# Editing a helical minibinder against a resolvase HTH domain-containing protein

The target was a resolvase HTH domain-containing protein from Enterobacterales, or possibly one domain of it: MVSVLSQDVRRYASNGKAKGGNDDWRTPRRMFDNLNKEFSFTIDAAATRENRVCDRYFDIASDAFAQSWQGESLFCNPPYSQISKFLKKAHEPDTGVFVVPARTQSGYWLKLVWTNSYCHEIRFLHRNVRFVPPPGVAQAVIANRAPLPVAILVYRNTPRTAEHRITVCCADTLLPLTVVNRGGKGGRPTLYDAEQIDMVVQLYEKGSTIQAIAEATGIPRSTVGRITIRL

The starting binder had 88 residues: MSEADKLAEIINKIKNAKTFNELDDLAEESADAFEKFLEEELKLFLKNGGKSKKEFYKEFKKHIHKFLEYITSLIIQVFFEIFEELKK

Here is the predicted structure of the unmutated complex.
Amino acid sequence: MVSVLSQDVRRYASNGKAKGGNDDWRTPRRMFDNLNKEFSFTIDAAATRENRVCDRYFDIASDAFAQSWQGESLFCNPPYSQISKFLKKAHEPDTGVFVVPARTQSGYWLKLVWTNSYCHEIRFLHRNVRFVPPPGVAQAVIANRAPLPVAILVYRNTPRTAEHRITVCCADTLLPLTVVNRGGKGGRPTLYDAEQIDMVVQLYEKGSTIQAIAEATGIPRSTVGRITIRL
Amino acid sequence: MSEADKLAEIINKIKNAKTFNELDDLAEESADAFEKFLEEELKLFLKNGGKSKKEFYKEFKKHIHKFLEYITSLIIQVFFEIFEELKK
């Protein structure tokens, strides 16, 4: 008799613990859209047809690891249990952008992030990621932040010649807040103030116009515009 | 001990993890154990008349996907339990 995968691993190790609905650990669509403006992704490496953020995707189970990632601008929010397997292939695409827990003490961080020359950038988010539920619940998103810190990892298909670029970014907009390490000789990014972003986000999500926000806060209209385009 | 038994043991260790470091280590172990488990299952599939590795993954795709959803959801659930316990 075929085991039906050892009777679904001895029926999930003889039952117990209610299976939670925490499959909502996925990149919020807003975060993907903001990254996509920068990276123009061609494929989602860890998706199903139903939850994919790109038209082209690899099936989460087996297809991603059997496929070549060469030539892609790849987005990947891998399942926790398989992060290491995905990162071992992160050198293959032209660019690979991975959303992972910022649990830097985890074993894979040393080998696949810190000491891996194909990892060019590490972007830490300044607070935990907000998961965006269906319409009608968006106002509670701040209260529903996952307690998981998140990092965005950027890999290229060539080894870096300098240290990693390390930044801290706004979790809601991905705008850079500070540079921890410049890495290569790239230009200096425009940095944003986290409190100003928070004020703009709160007013914008309540329906204020860009002009009204600028008048109420004293933040330049152009800065308000650059923030709100990410919302 | 079979690879299924080893994976089952890791699942139960995850259910009982008490620290974030322990949970992270076990999550990594579960990925390795699942890979070895699938390799053993593939060998049995081929031995019992299965056609190829490609057909194995095609036939069991839904089961594999469900397991990955299960283990990820379990790890997240235990993470929240550890977090809530630390807030006390």

The site took in the target's long N-terminal loop from Met1 to Trp25, a patch at Thr48 and Asp59 to Ser62, and the helix beginning at Tyr80. It continued across Arg103 to Tyr108 and Asn144 to Leu148.

All structures and binding outcomes here were computed, and none came from an assay. A script chose the edits and applied each set to the running best, initially the starting binder, which could not be placed reliably on the target.

## Design 1

The predicted interaction of the E69S, Y70F, F79Y variant gained greatly in strength over the start. The binder now had a defined position, with its third helix laying Phe70 against target Tyr12 and Tyr79 against target Arg103 and Leu148. Binder Ser69 just reached target Asp23, so removing the glutamate may have relieved charge repulsion. No single edit could be credited, and all three were carried forward.

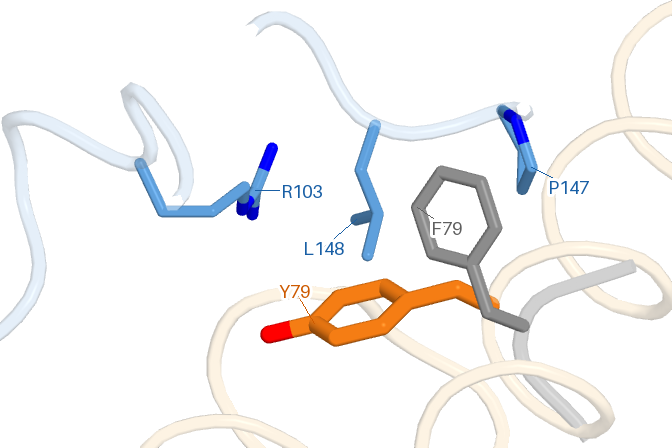
F79Y with target Arg103, Pro147 and Leu148, showing the old side chain in gray, the new one in orange and target residues in blue. Here and below, any dashes link polar atoms that lie close in one sampled model; the text goes by what most predictions agree on, which may be fewer bonds.

## Design 2

The sequence containing A27K, F67V and L74P was predicted to bind far more loosely, and was dropped. It had no dependable binding mode. In the running best, binder Phe67 rested on target Val9 and Tyr12, Leu74 on target Lys17, and Ala27 in helix 2 grazed target Ser81. Valine probably could not fill the ring's space, while proline may have distorted helix 3.

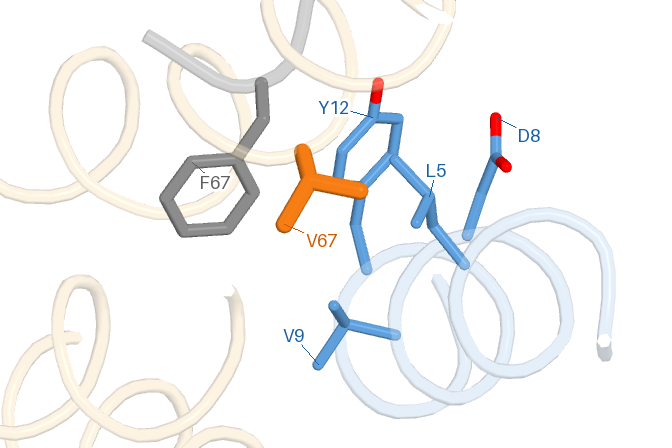
F67V laid onto the earlier pose, with target Leu5, Asp8, Val9 and Tyr12.

## Design 3

After N21L, L68S and S73Q, the binder showed a large loss in predicted affinity, so design 1 stayed. The variant could not be positioned with confidence. Binder Asn21 had hydrogen-bonded to target Gln105, Leu68 had lain against target Ile60 and Gln82, and Ser73 had bonded to the backbone of target Asp23. Leucine lacks asparagine's polar group and serine offers little nonpolar surface, so either swap could have contributed.

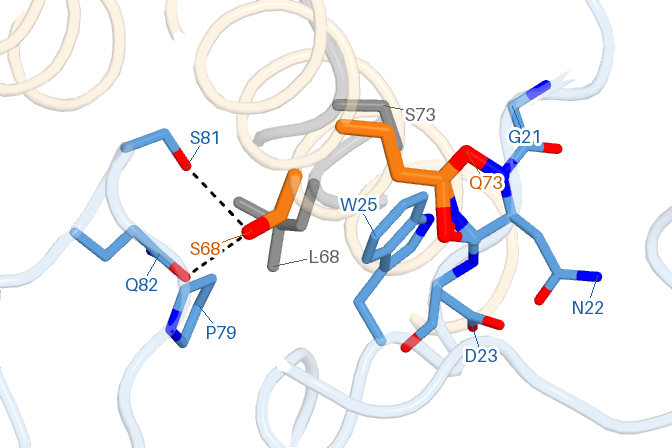
S73Q and L68S with target Gly21 to Asp23, Trp25, Pro79, Ser81 and Gln82.

## Design 4

In the I11V, N12M, I76K variant, the modelled interaction was roughly preserved, and the edits were not kept. In helix 1, Val11 and Met12 both met target Ala13. Binder Ile76 had sat against target Trp25 and Tyr80; lysine kept Tyr80, added Leu148 and hydrogen-bonded to the Asp24 backbone. Its long hydrocarbon stem plausibly stood in for isoleucine. Elsewhere, binder Lys15 and Leu74 let go of target Lys17, perhaps offsetting the gains.

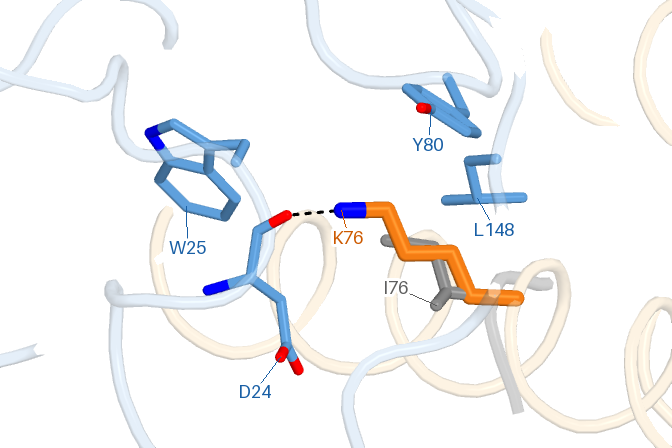
I76K with target Asp24, Trp25, Tyr80 and Leu148.

## Design 5

Following L7F, F70M and Y79I, predicted binding was sharply reduced, and the set was discarded. No clear placement remained. Binder Leu7 had touched target Val9, while the two rings on helix 3 had covered target Tyr12, Arg103 and Leu148. Flat aromatic faces suit tyrosine and arginine partners, and methionine and isoleucine may have been poor substitutes.

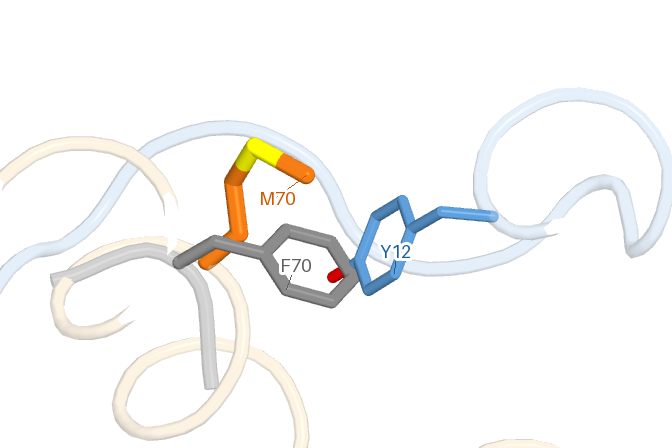
F70M with target Tyr12.

## Design 6

E28P, S69N and L74G gave what was expected to be a much looser binder than the running best, which stayed. The complex became uncertain. Binder Glu28 had hydrogen-bonded to target Ser84, Ser69 had skimmed target Asp23, and Leu74 had leaned on target Lys17. Proline and glycine both tend to destabilize helices, so the damage may have extended to the binder's fold.

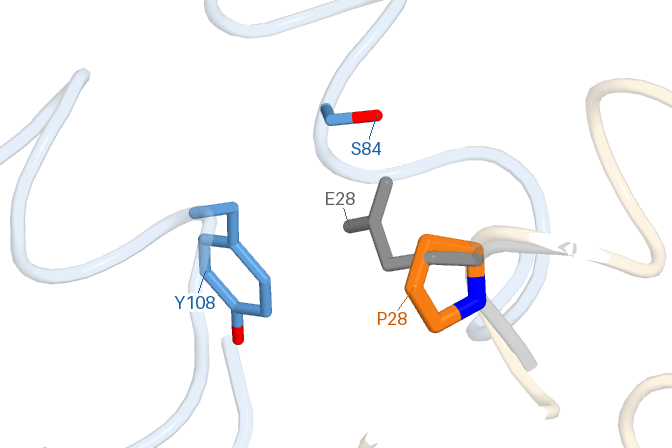
E28P laid onto the earlier pose, with target Ser84 and Tyr108.

## Design 7

The computed interaction of the S73E, I76K, Q77S variant kept about the strength of the running best, and the edits were left behind. Binder Lys76 again lay against target Tyr80 and Leu148. Glu73 traded serine's backbone hydrogen bond for glancing contacts with target Asn22 to Trp25, and Ser77 gave up glutamine's hold on target Lys17 and Ala18. The contacts did not explain why these losses cost so little.

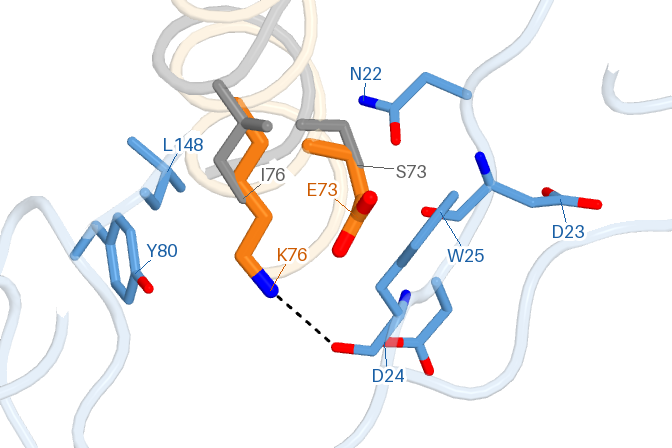
I76K and S73E with target Asn22 to Trp25, Tyr80 and Leu148.

## Design 8

The sequence containing F20D, F60N and S73N was predicted to bind more tightly, and became the running best. In helix 2, Phe20 had simply rested against target Arg103, whereas Asp20 added a salt bridge, a plausible source of the gain. Binder Asn60 kept phenylalanine's contact with target Leu5, while Asn73 lost serine's hydrogen bond and only brushed target Gly21 and Asp23. Binder His63, Ile76 and Phe83 also picked up contacts, so the cause was not isolated.

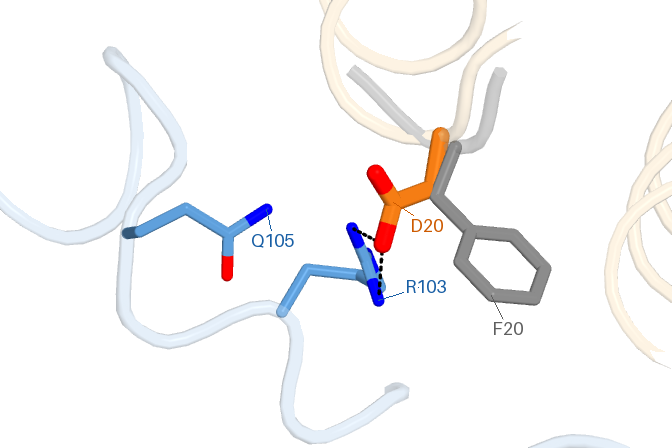
F20D with target Arg103 and Gln105.

## Design 9

After H65R, T72S and Q77E, predicted affinity was about level with design 8, which was retained. Binder Arg65 turned histidine's hydrogen bond with target Asp59 into a salt bridge but lost target Ala61. Ser72 kept the hydroxyl that bonded to the backbone of target Tyr80 and also reached that of Ser81. Binder position 77 shifted from target Ala18 to Lys19. Gains and losses, here and elsewhere, apparently balanced.

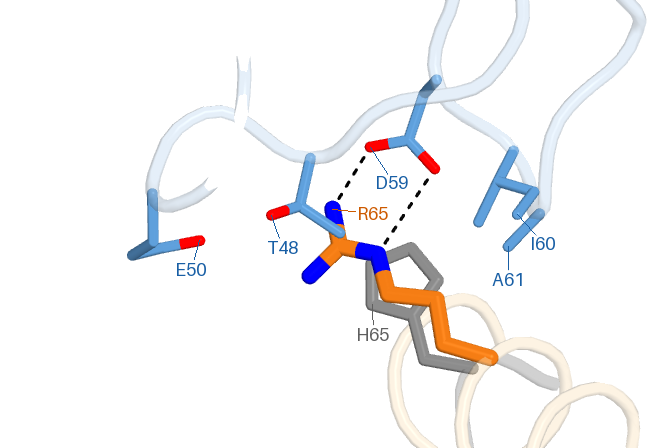
H65R with target Thr48, Asp59, Ile60 and Ala61.

## Design 10

In the N12Q, F80Q, L86E variant, the modelled interaction was greatly strengthened, and all three edits were carried forward. Binder Phe80 had lain on target Pro147, whereas Gln80 hydrogen-bonded to the backbones of target Asn144 and Ala146. An amide can both donate and accept hydrogen bonds, which suits exposed backbone. Binder Gln12 hardly reached the target and Glu86 made no lasting contact, making Gln80 the likeliest contributor, though it was not tested alone. Binder Asn73 also gained a bond to the backbone of target Gly20.

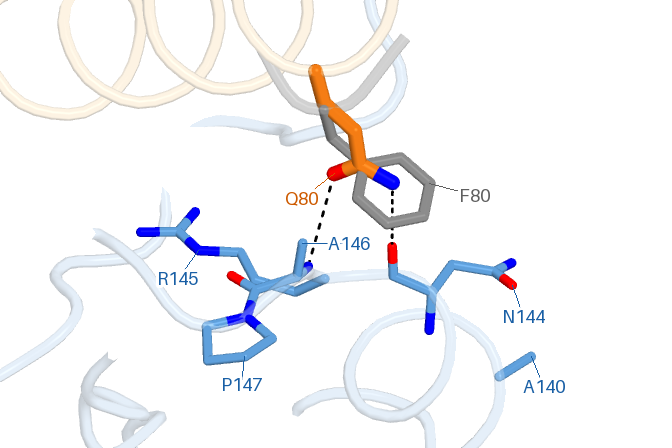
F80Q with target Ala140 and Asn144 to Pro147.

## Design 11

Following N48M, K61M and L74M, computed binding was much reduced, so design 10 stayed. In helix 2, Met48 lost asparagine's contact with target Met1. Binder Met61 still touched target Asp59 but left Ala61, and no longer offered a positive charge beside that acid. Leu74 had sat against target Ala18, which methionine only grazed. Binder Asp24 also lost its hydrogen bond to target Gln105, suggesting several losses added up.

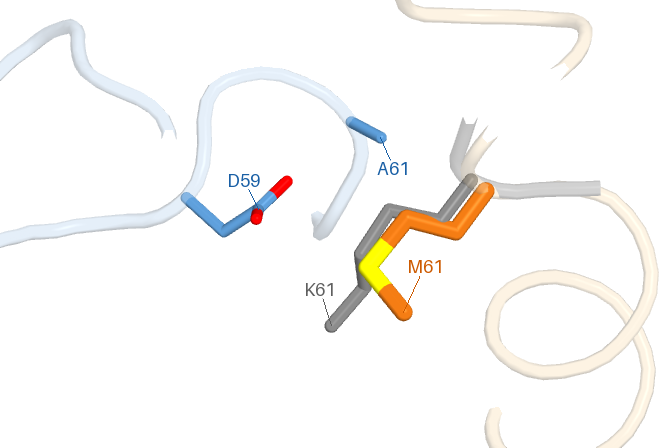
K61M with target Asp59 and Ala61.

## Design 12

F56I, N73R and Q77M produced a far looser predicted binder, which was set aside. It had no reliable docking position. In the running best, binder Asn73 hydrogen-bonded to target Arg145 and the backbones of Gly20, Gly21 and Asp23, while Gln77 bonded to the backbone of target Lys19. Arginine may have been repelled by target Arg145, and methionine lacked glutamine's amide. Binder Phe56 had also supplied a ring against target Leu5.

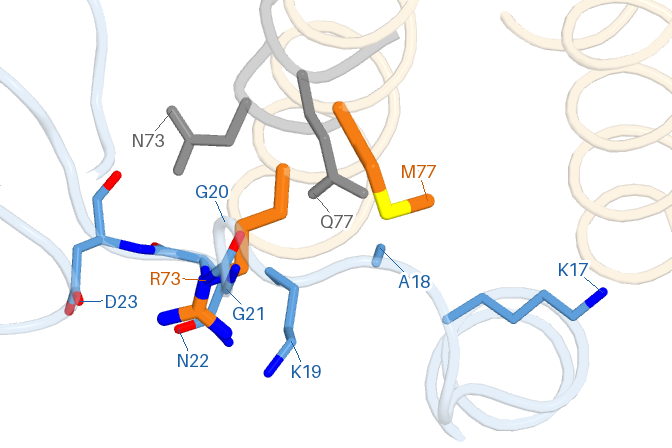
N73R and Q77M laid onto the earlier pose, with target Lys17 to Asp23.

## Design 13

The predicted interaction of the E28K, Y57R, Q80I variant lost much strength against the running best, and the edits were dropped. Binder Ile80 could not make glutamine's hydrogen bonds and only skimmed the target around Ala146, consistent with a preference for an amide there. Lys28 lost glutamate's faint contacts with target Ser84 and Tyr108. Arg57 replaced tyrosine's packing against target Ala61 with a backbone hydrogen bond, apparently too little compensation.

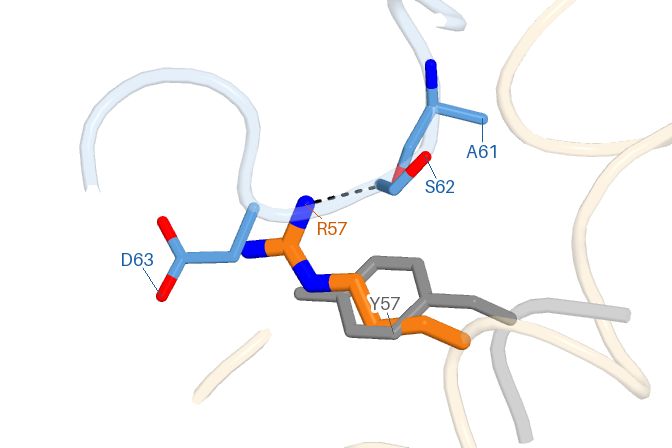
Y57R with target Ala61, Ser62 and Asp63.

## Design 14

The sequence containing F67L, L68A and I71H was expected to bind far more loosely, and was not kept. Its placement was unresolved. These neighbours in helix 3 had formed a nonpolar patch: Phe67 on target Val9 and Tyr12, Leu68 on target Ile60, Pro79 and Gln82, and Ile71 on target Ser81. Shrinking two and making the third polar probably hollowed out that patch.

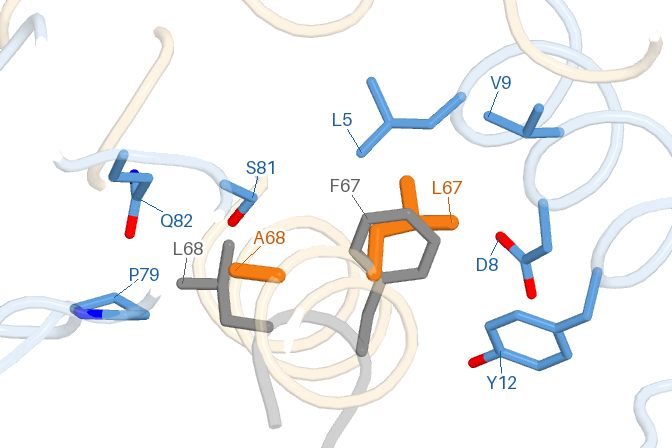
F67L and L68A with target Leu5, Val9, Tyr12, Pro79 and Gln82.

## Design 15

After L7W, N73W and L74F, the binder showed a steep loss in modelled affinity, leaving the running best unchanged. No convincing complex emerged. Binder Leu7 had met target Val9, and Leu74 target Ala18. Tryptophan at 73 was unlikely to reproduce asparagine's bonds to the glycine-rich target loop, and any of the three new rings could have crowded the interface.

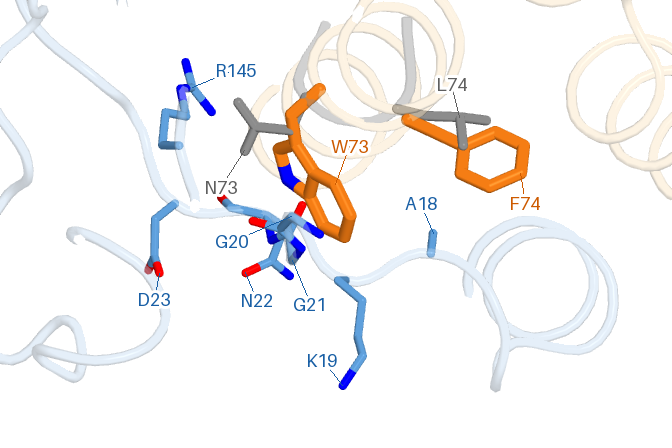
N73W and L74F laid onto the earlier pose, with target Ala18 to Asp23 and Arg145.

## Design 16

In the A8V, S69E, F70Y variant, the predicted interaction was greatly weakened, and the set was discarded. Binder Ser69 had touched target Asn22, whereas Glu69 put a negative charge close to target Asp24. Tyr70 kept target Tyr12 and bonded to its backbone, but lost Ala18 and Asn22. Val8 met target Arg10, which lost its bond to binder Ser2. Two edits reversed changes from design 1, supporting the idea that Ser69, Phe70 or both had helped there.

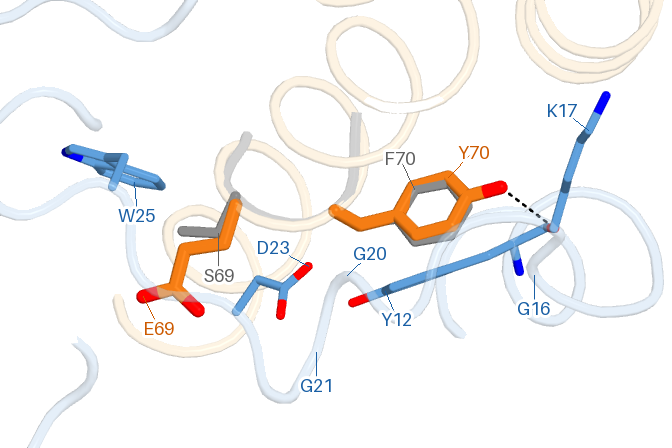
F70Y and S69E with target Tyr12, Gly16, Lys17, Gly20, Gly21, Asp23 and Trp25.

## Design 17

Following A8M, E35D and F67Q, computed binding was heavily reduced, and the edits were not adopted. The binder had no well-defined position. Its Ala8 had made only light contacts, but Glu35 had formed a salt bridge with target Lys85 that the shorter aspartate might not span. As in designs 2 and 14, taking the binder's Phe67 ring away from target Val9 and Tyr12 was a likely cost.

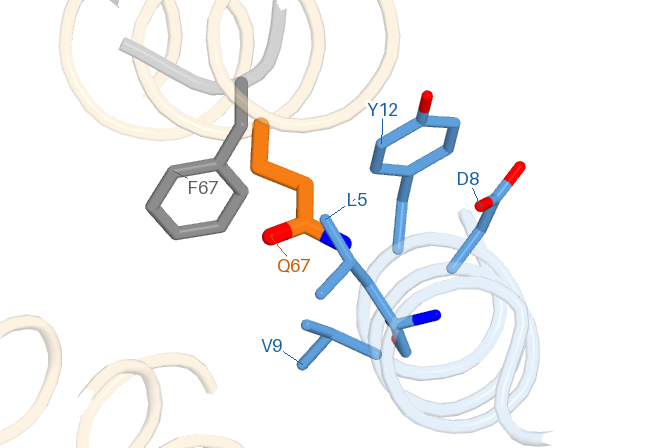
F67Q with target Leu5, Asp8, Val9 and Tyr12.

## Design 18

K66L, F70I and Q77G yielded a binder predicted to be much looser than the running best, and were dropped. Binder Leu66 kept lysine's contact with target Asn22. Ile70, however, only brushed that residue, where phenylalanine had spanned target Tyr12, Ala18 and Asn22. Gly77 lost the hydrogen bond to the backbone of target Lys19. Binder Glu81 gained a salt bridge to that lysine, but it seemingly could not offset these losses and thinner packing on target Val4 and Leu5.

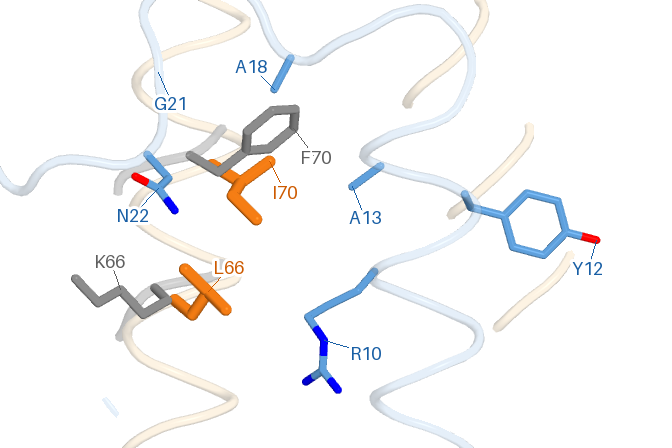
F70I and K66L with target Tyr12, Ala13, Ala18, Gly21 and Asn22.

## The resulting binder and what the target wants

Design 10 was the best overall, with predicted binding far stronger than the start. It carried N12Q, F20D, F60N, E69S, Y70F, S73N, F79Y, F80Q and L86E.

Its sequence was: MSEADKLAEIIQKIKNAKTDNELDDLAEESADAFEKFLEEELKLFLKNGGKSKKEFYKENKKHIHKFLSFITNLIIQVYQEIFEEEKK

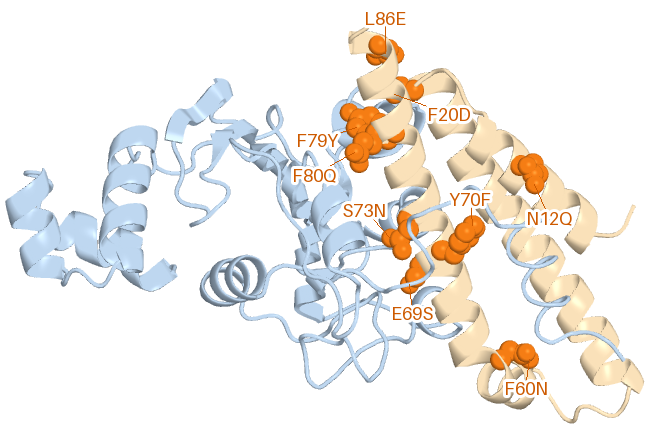
The final complex, with the target in pale blue, the binder in pale orange and side chains that differ from the start as orange spheres.

Because edits always came in threes, preferences at single positions were inferences. The predictions favored a nonpolar middle on binder helix 3: Phe67 against target Val9 and Tyr12, Phe70 against target Tyr12 and Ala18, Leu68 against target Ile60 and Pro79, and Leu74 against target Ala18. Every variant that replaced one of these fared far worse.

Further along that helix, they favored amides facing target backbone, with binder Asn73 at target Gly20 to Asp23 and Gln80 at target Asn144 and Ala146. They also favored a small, neutral Ser69 near the target's acidic Asp23 and Asp24, and an aromatic Tyr79 on target Arg103.

Around this core, binder Asp5, Asp24 and Glu35 paired with target Arg10, Arg103 and Lys85, respectively; the earlier salt bridge from binder Asp20 was not among the final contacts. Binder positions 65, 72 and 76 tolerated arginine, serine and lysine, and position 77 tolerated serine or glutamate, all without clear gain.

The predictions argued against proline or glycine within the binder's helices, smaller side chains at 67 and 68, an acid at 69, arginine or tryptophan at 73, and a nonpolar residue at 80.